# A helical minibinder against a CheW-like domain

The target is a CheW-like domain-containing protein from Pseudomonadota, and the sequence shown may cover only one domain. Its site spans strands, adjoining loops and a helix near the C-terminus, mixing nonpolar side chains with polar and charged ones.

Target sequence: MSEPALHLIGSLGDRGVLFDAAQVKAVIDVGEIVPAPGAAPAVRGLTALRSRVVTVIDSWQVLGLPAPDGERRRAVITSVEGQLYAVLVDGMEDVAPVEVAPLAPGVAVGDRWSAVAAGSAVRDGQPMLVIDLPRLVSRVA

Starting binder, a 69-residue design that meets the site with two helices: NEEIKRLLEATREEKEDIKANIESKEKKLEEAEDEDDEEVKMARRYYRLAKSRLEFFDPFEEYLEEQLQ

Predicted complex (target, then binder):
Amino acid sequence: MSEPALHLIGSLGDRGVLFDAAQVKAVIDVGEIVPAPGAAPAVRGLTALRSRVVTVIDSWQVLGLPAPDGERRRAVITSVEGQLYAVLVDGMEDVAPVEVAPLAPGVAVGDRWSAVAAGSAVRDGQPMLVIDLPRLVSRVA
Amino acid sequence: NEEIKRLLEATREEKEDIKANIESKEKKLEEAEDEDDEEVKMARRYYRLAKSRLEFFDPFEEYLEEQLQ
Repeated sequence: MSEPALHLIGSLGDRGVLFDAAQVKAVIDVGEIVPAPGAAPAVRGLTALRSRVVTVIDSWQVLGLPAPDGERRRAVITSVEGQLYAVLVDGMEDVAPVEVAPLAPGVAVGDRWSAVAAGSAVRDGQPMLVIDLPRLVSRVA
Repeated sequence: NEEIKRLLEATREEKEDIKANIESKEKKLEEAEDEDDEEVKMARRYYRLAKSRLEFFDPFEEYLEEQLQ
């Protein structure tokens, strides 16, 4: 029998989140972000990663969350259709196998979160949402 | 700076990749039979994103060209 899939464990707003490791290319602290005038509100700008240009996503705008008080530079790198995106997060804590379940029908998380959530889990008594990075990226524009 | 030249080349290549993604999505959306199909809805979201990205890659390319002055 296969073991539970490896997930990156982190936070967005006041909520614990999980990312399936298979969707993650890297976790970085983003350097200089060049603003992108005319871009969608959830696009913070562009940054360089090695020899690639990466679109930096304001996760709080996508999810309808208040902007964080301080600077956020931690990001999860994902590739969607060959294009690289840096998804900003409040924090990243750990990487571990996690048993995940579909979202329970009776658990209301709101329209914005449900649009990007792939499932849920409980870790040390704390409810967590599994974020599907391709879906989150699809909600930027 | 040689690093800025590499980024400029990467930006130009990315623009070509974005254009190719737009064309691919246009073909997929033309062939779609059910606009309420979830895969069609996702393709439309990626199409809008690709078009939006292409538009702001032009100012980014100009910014990099200015850095070579």

Each candidate makes one or more replacements in the template, the best design so far, and is compared with it. All structures and binding changes here are computed, not measured.

## The nonpolar patch around target Leu46

Phe60→Leu changes a ring on binder helix 2 that rests against target Val34, Leu46 and Val53. The candidate ranks far lower and is set aside. No reliable bound arrangement emerges, perhaps because leucine, though also hydrophobic, covers too little of this patch.

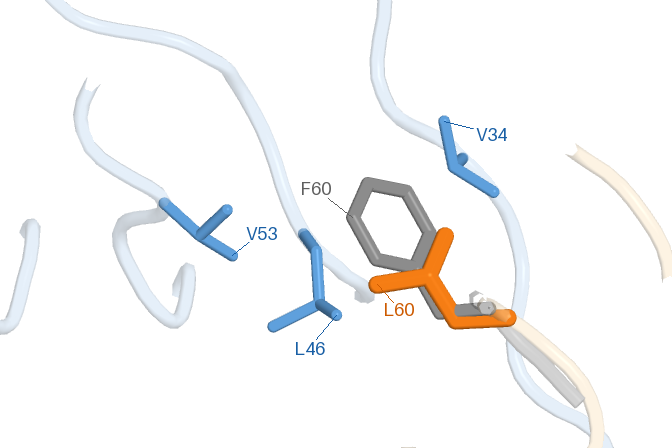
Binder Phe60→Leu, with the old side chain gray, the new one orange, and target Val34, Leu46 and Val53 blue. The close-ups each come from a single predicted structure, whose polar contacts are dashed; the description keeps to bonds found in a majority of the models.

Phe57→Ile alters the neighboring binder ring, which lies on target Leu46 and Val53. Predicted affinity is lower, so the template stands. The binder's placement becomes uncertain; a β-branched side chain may suit both the helix and this surface less well than a flat ring.

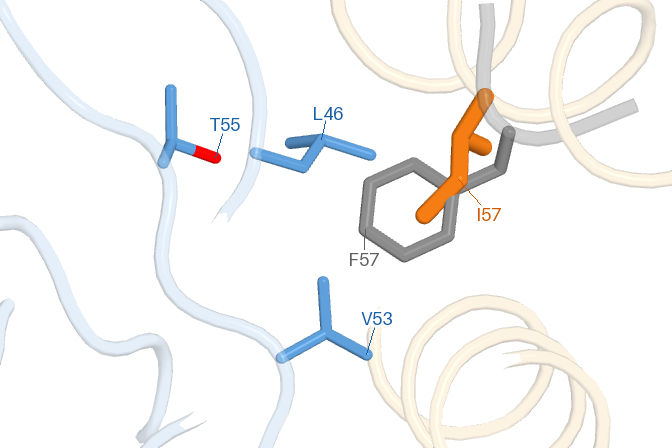
Binder Phe57→Ile beside target Leu46, Val53 and Thr55.

Phe56→Tyr adds a hydroxyl to a binder ring nestled among target Ala36, Ala39, Val43 and Leu46. It ranks about level with the template and is not adopted. Tyrosine keeps those contacts and hydrogen-bonds to target Thr55. Binder Glu14 also gains a hydrogen bond to target Gln83, while binder Arg53 loses one to target Tyr85, so gains and losses may cancel.

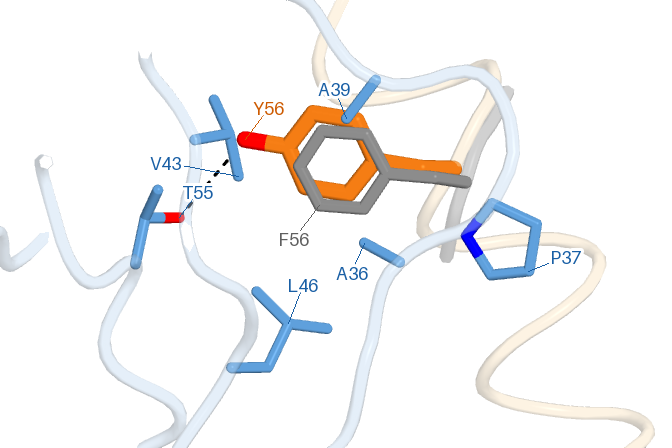
Binder Phe56→Tyr among target Ala36, Ala39, Val43, Leu46 and Thr55.

Ile18→Ser/Arg53→Phe/Phe56→Leu/Tyr63→Phe changes that same ring along with binder Arg53, which hydrogen-bonds to target Thr55, Gln83 and Tyr85. Binder Ile18 grazes target Gln83, and binder Tyr63 touches target Val34. The candidate heavily underperforms in silico and is dropped. It yields no trustworthy complex. Lost hydrogen bonds and reduced packing are plausible causes, but cannot be separated.

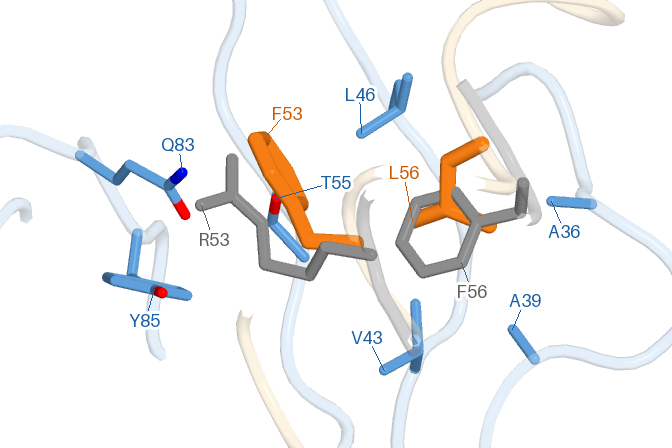
Binder Phe56→Leu/Arg53→Phe with target Val43, Leu46, Thr55, Gln83 and Tyr85.

Asp17→Tyr/Arg53→Leu/Phe57→Val/Tyr63→Asn involves binder Asp17, at the fringe of target Gln83, plus the hydrogen-bonding arginine and the rings over target Leu46, Val53 and Val34. The set is expected to reduce affinity and is not kept. Its contacts cannot be assigned with confidence, though it probably gives up both polar and nonpolar support.

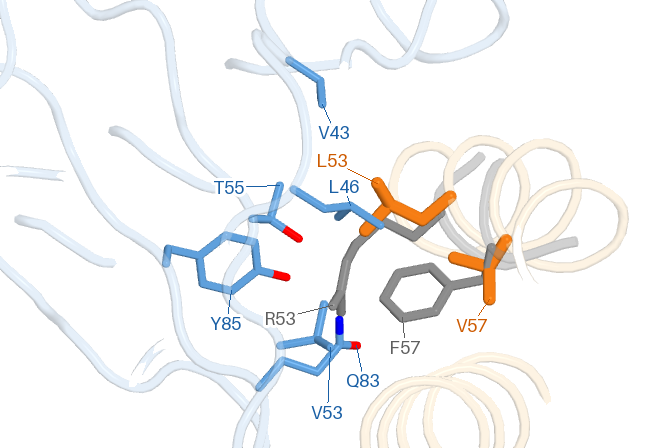
Binder Arg53→Leu/Phe57→Val near target Leu46, Val53, Thr55, Gln83 and Tyr85.

## The target's Ala39 loop and the wider rim

Ser52→Met lengthens a binder side chain that only just reaches target Ala39 and Ala40. This candidate ranks higher and becomes the template. Methionine now lies against both alanines, suggesting that its flexible, nonpolar chain covers surface the short, polar serine leaves open.

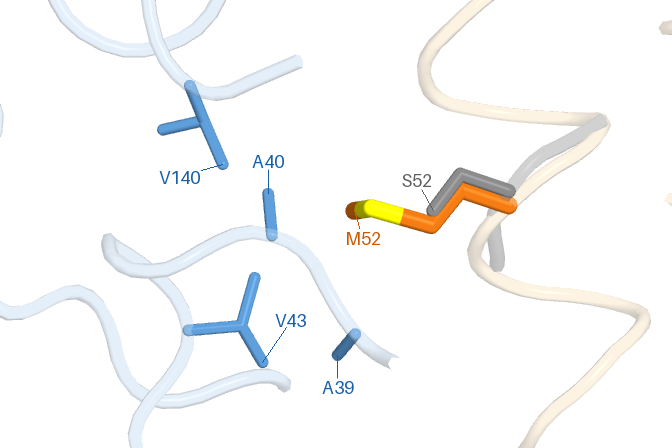
Binder Ser52→Met beside target Ala39, Ala40, Val43 and Val140.

Arg45→Asn/Arg48→Trp/Met52→Ile/Arg53→His replaces that methionine and the arginine bonded to target Thr55, Gln83 and Tyr85. Of the other binder residues, Arg45 leans on target Ser138 and Arg139, and Arg48 skims target Ala141. Predicted affinity is much lower, and the template is retained. With no dependable placement, the cause is unclear, although losing binder Arg53 is a reasonable suspect.

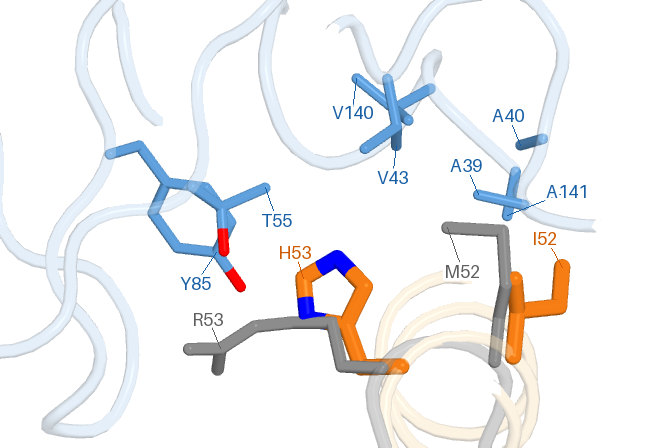
Binder Arg53→His/Met52→Ile with target Ala39, Ala40, Thr55, Tyr85 and Ala141.

Leu7→Phe/Glu14→Trp/Arg48→Ile/Arg53→Leu revisits two of those arginines and extends to helix 1, where binder Leu7 touches target Ala48 and binder Glu14 forms a salt bridge with target Arg52. The combination ranks far lower and is discarded. The modelled complex is unreliable, possibly because nonpolar side chains leave the target's polar groups without partners.

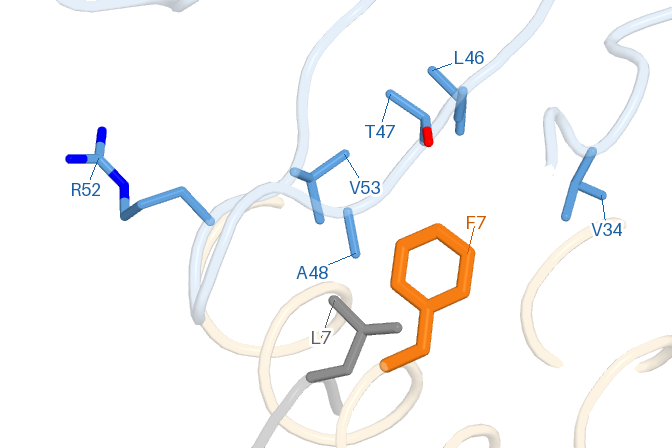
Binder Leu7→Phe near target Leu46, Thr47, Ala48, Arg52 and Val53.

In Asp17→Val/Ser24→Arg/Glu62→Ile/Tyr63→Lys, binder Asp17 brushes target Gln83, while the other three have no persistent target contact in this template. The candidate outperforms it in silico, and all four replacements carry forward. Binder Val17 settles against target Gln83, and binder Asn21 shifts its hydrogen bond from the side chain of target Glu81 to its backbone. Better packing or less negative charge near that glutamate may help, but no single replacement can be credited.

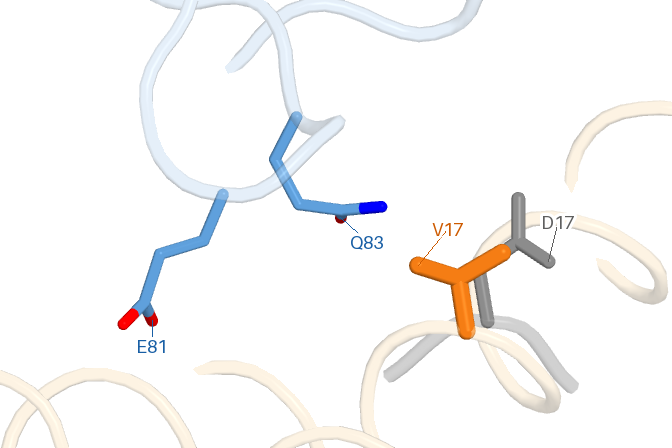
Binder Asp17→Val beside target Glu81 and Gln83.

Leu7→Phe, now alone, enlarges a binder residue that touches target Val53 in the current template. Predicted affinity is essentially unchanged, so leucine stays. The ring also reaches target Thr47 and Ala48, but the extra coverage apparently adds little.

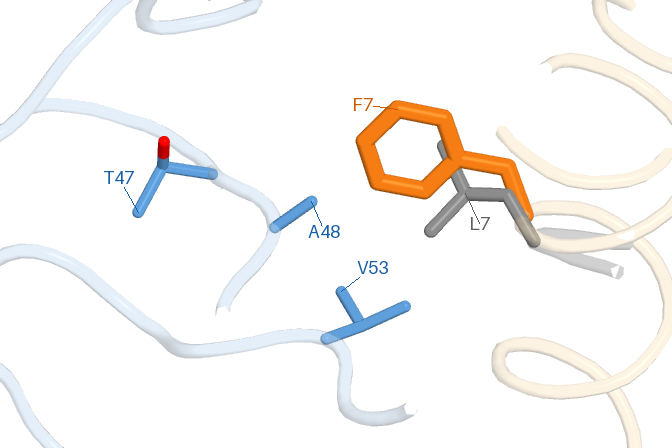
Binder Leu7→Phe with target Thr47, Ala48 and Val53.

## Target Tyr85 and the neighboring helix

Ile18→Val/Asn21→Tyr/Leu49→Glu/Phe56→Ser includes binder Leu49, which sits among target Tyr85, Val137, Val140 and Ala141. It also affects the light contact with target Gln83, the hydrogen bond to target Glu81 and the ring beside target Val43. The set is predicted to diminish binding sharply and is not adopted. No convincing complex results; placing a charge in nonpolar surroundings and removing a ring could each be costly.

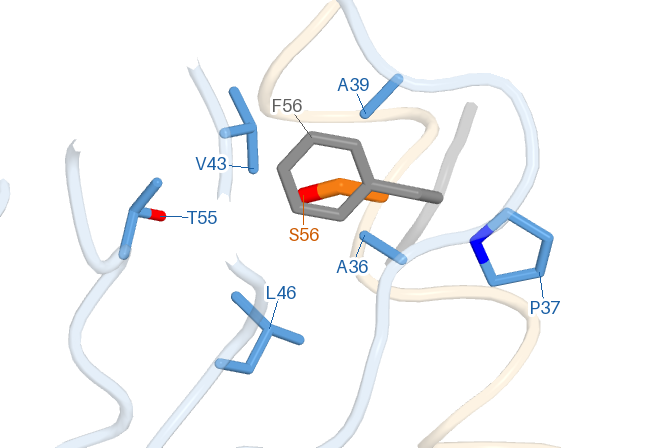
Binder Phe56→Ser, superimposed on the earlier design's pose, with target Ala36, Ala39, Val43 and Leu46.

Asn21→Phe/Arg53→Val/Phe56→Pro/Lys63→Met exchanges the binder's hydrogen-bond partners for target Glu81, Thr55, Gln83 and Tyr85, that same ring, and a lysine with no lasting contact. It ranks far below the template, which remains in place. Its bound position is uncertain. Proline may distort binder helix 2, compounding the loss of polar groups.

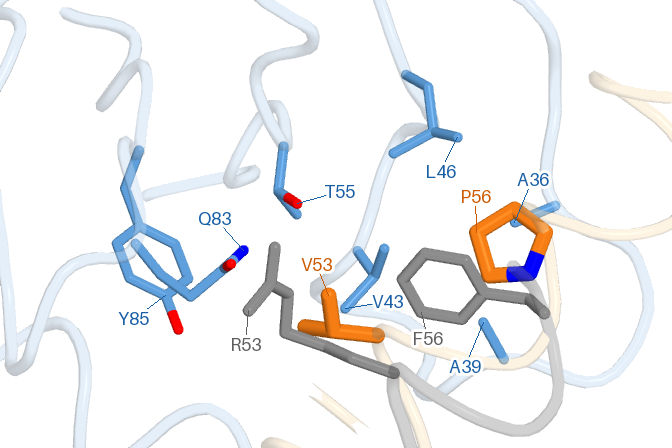
Binder Phe56→Pro/Arg53→Val near target Val43, Leu46, Thr55, Gln83 and Tyr85.

Arg45→Glu reverses the charge of a binder residue lying against target Ser138 and the similarly positive Arg139. Predicted affinity is far lower, and arginine stays. Glutamate nonetheless hydrogen-bonds to target Ser138 and forms a salt bridge with target Arg139, so the contacts do not explain the result.

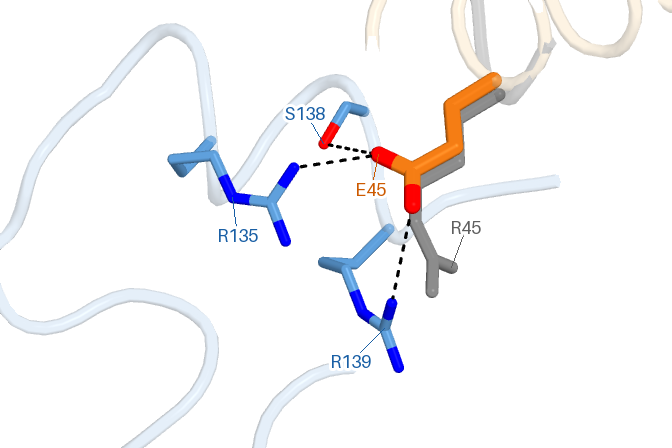
Binder Arg45→Glu beside target Arg135, Ser138 and Arg139.

Arg53→His changes only the binder residue that hydrogen-bonds to target Thr55, Gln83 and Tyr85. The candidate underperforms in silico by a wide margin and is dropped. Histidine still bonds to target Thr55 and touches Tyr85, but the other hydrogen bonds disappear. Binder Val17 and Leu49 also lose contact with target Gln83 and Val137, respectively. Arginine's reach and multiple donors probably let it bridge this polar group, consistent with the lower rank of every combination that replaces it.

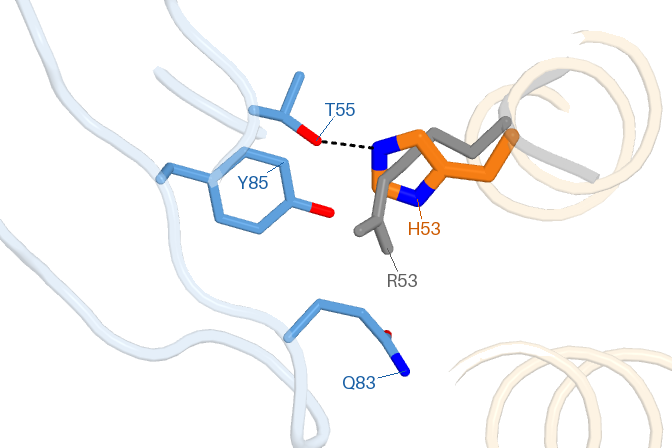
Binder Arg53→His with target Thr55, Gln83 and Tyr85.

Val17→His/Met42→Gln/Arg45→Glu/Met52→Ile spans the site. Binder Val17 touches target Gln83; binder Met42 and Arg45 together cover target Arg135, Ser138 and Arg139; and binder Met52 now meets target Ala39, Ala40, Val43 and Ala141. The candidate ranks lower and is not kept. Histidine makes only glancing contact, glutamine disengages, glutamate bonds to target Ser138, and isoleucine retains just target Ala40 and Ala141. Despite some new packing elsewhere, polar links to target Arg52 and Glu81 vanish, so the cost may be shared.

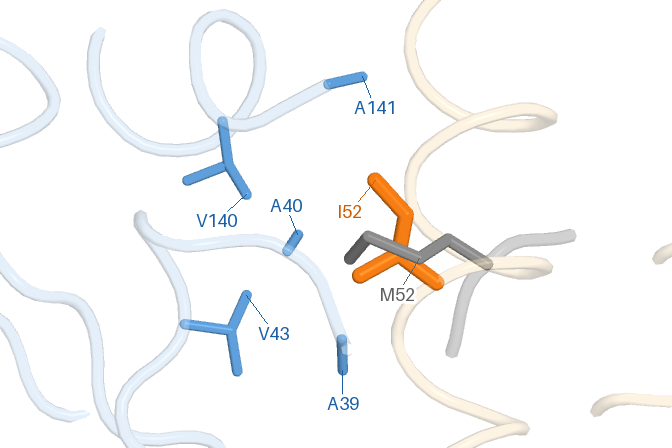
Binder Met52→Ile among target Ala39, Ala40, Val43, Val140 and Ala141.

## The flanks at target Arg52 and Arg135

Glu14→Gln neutralizes the binder residue that forms a salt bridge with target Arg52 and, in this template, a hydrogen bond with target Gln83. The replacement is expected to enhance affinity greatly, and the candidate becomes the template. Glutamine hydrogen-bonds to both residues and to the backbone of target Val53, packs against target Arg52 and Val53, and engages target Gln83 through its own backbone too. Binder Leu7 gains contact with target Ser51 and Arg52, although binder Val17 leaves target Gln83. An amide can both donate and accept hydrogen bonds, which likely suits this strand better than a carboxylate.

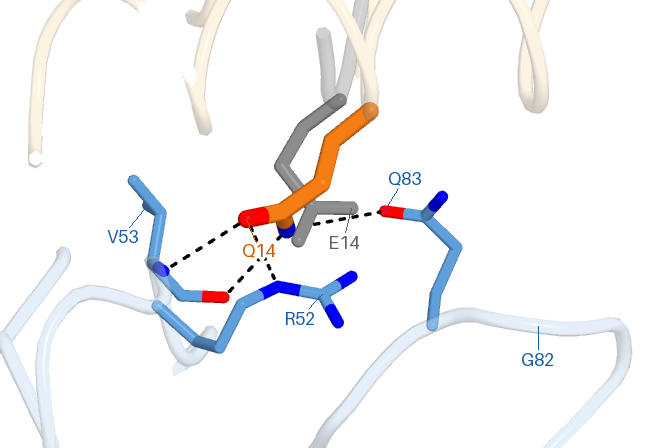
Binder Glu14→Gln beside target Arg52, Val53, Gly82 and Gln83.

Met42→Tyr puts a ring where the binder's methionine rests on target Arg135 and Ser138. It is predicted to diminish binding, so methionine stays. Tyrosine touches only target Ser138, and binder Tyr46 loses its packing against target Glu81. A flexible, nonpolar chain may follow the target helix more closely.

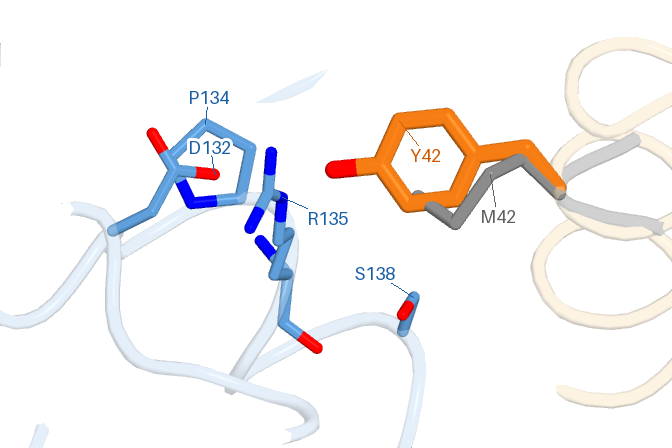
Binder Met42→Tyr near target Asp132, Pro134, Arg135 and Ser138.

## The interface as a whole

The best design carries Glu14→Gln/Asp17→Val/Ser24→Arg/Ser52→Met/Glu62→Ile/Tyr63→Lys. It ranks far above the starting binder, and its interface is predicted with confidence.

Final sequence: NEEIKRLLEATREQKEVIKANIERKEKKLEEAEDEDDEEVKMARRYYRLAKMRLEFFDPFEIKLEEQLQ

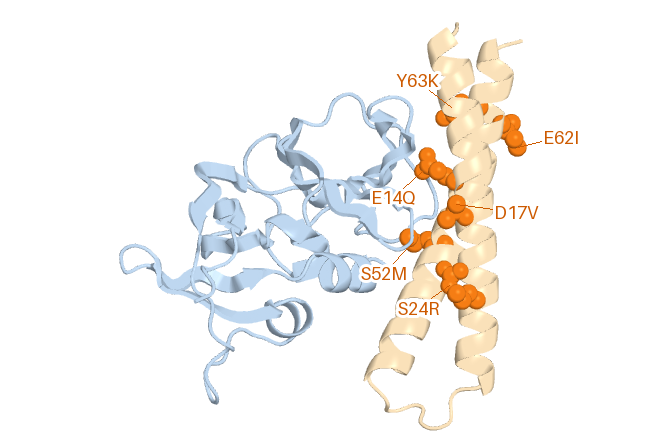
The final complex, with the target pale blue, the binder pale orange, and side chains that differ from the start as orange spheres.

The predictions favor a largely nonpolar face on binder helix 2. Aromatic rings at binder positions 56, 57 and 60 cover the patch around target Leu46, with tyrosine tolerated at 56, and binder Met52 reaches the alanine-rich loop. Binder Met42, Tyr46 and Leu49 line the target helix, though the latter two are never tested alone.

At the polar parts of the site, the predictions favor side chains that link several partners: binder Arg53 with target Thr55, Gln83 and Tyr85, and binder Gln14 with target Arg52, Gln83 and the Val53 backbone.

On the binder, they argue against smaller aliphatic residues at 57 or 60, any tested substitute for Arg53, tyrosine at 42 and glutamate at 45. Charge pairing alone is a poor guide here, since at both binder positions 14 and 45 the version with a salt bridge has much lower predicted affinity.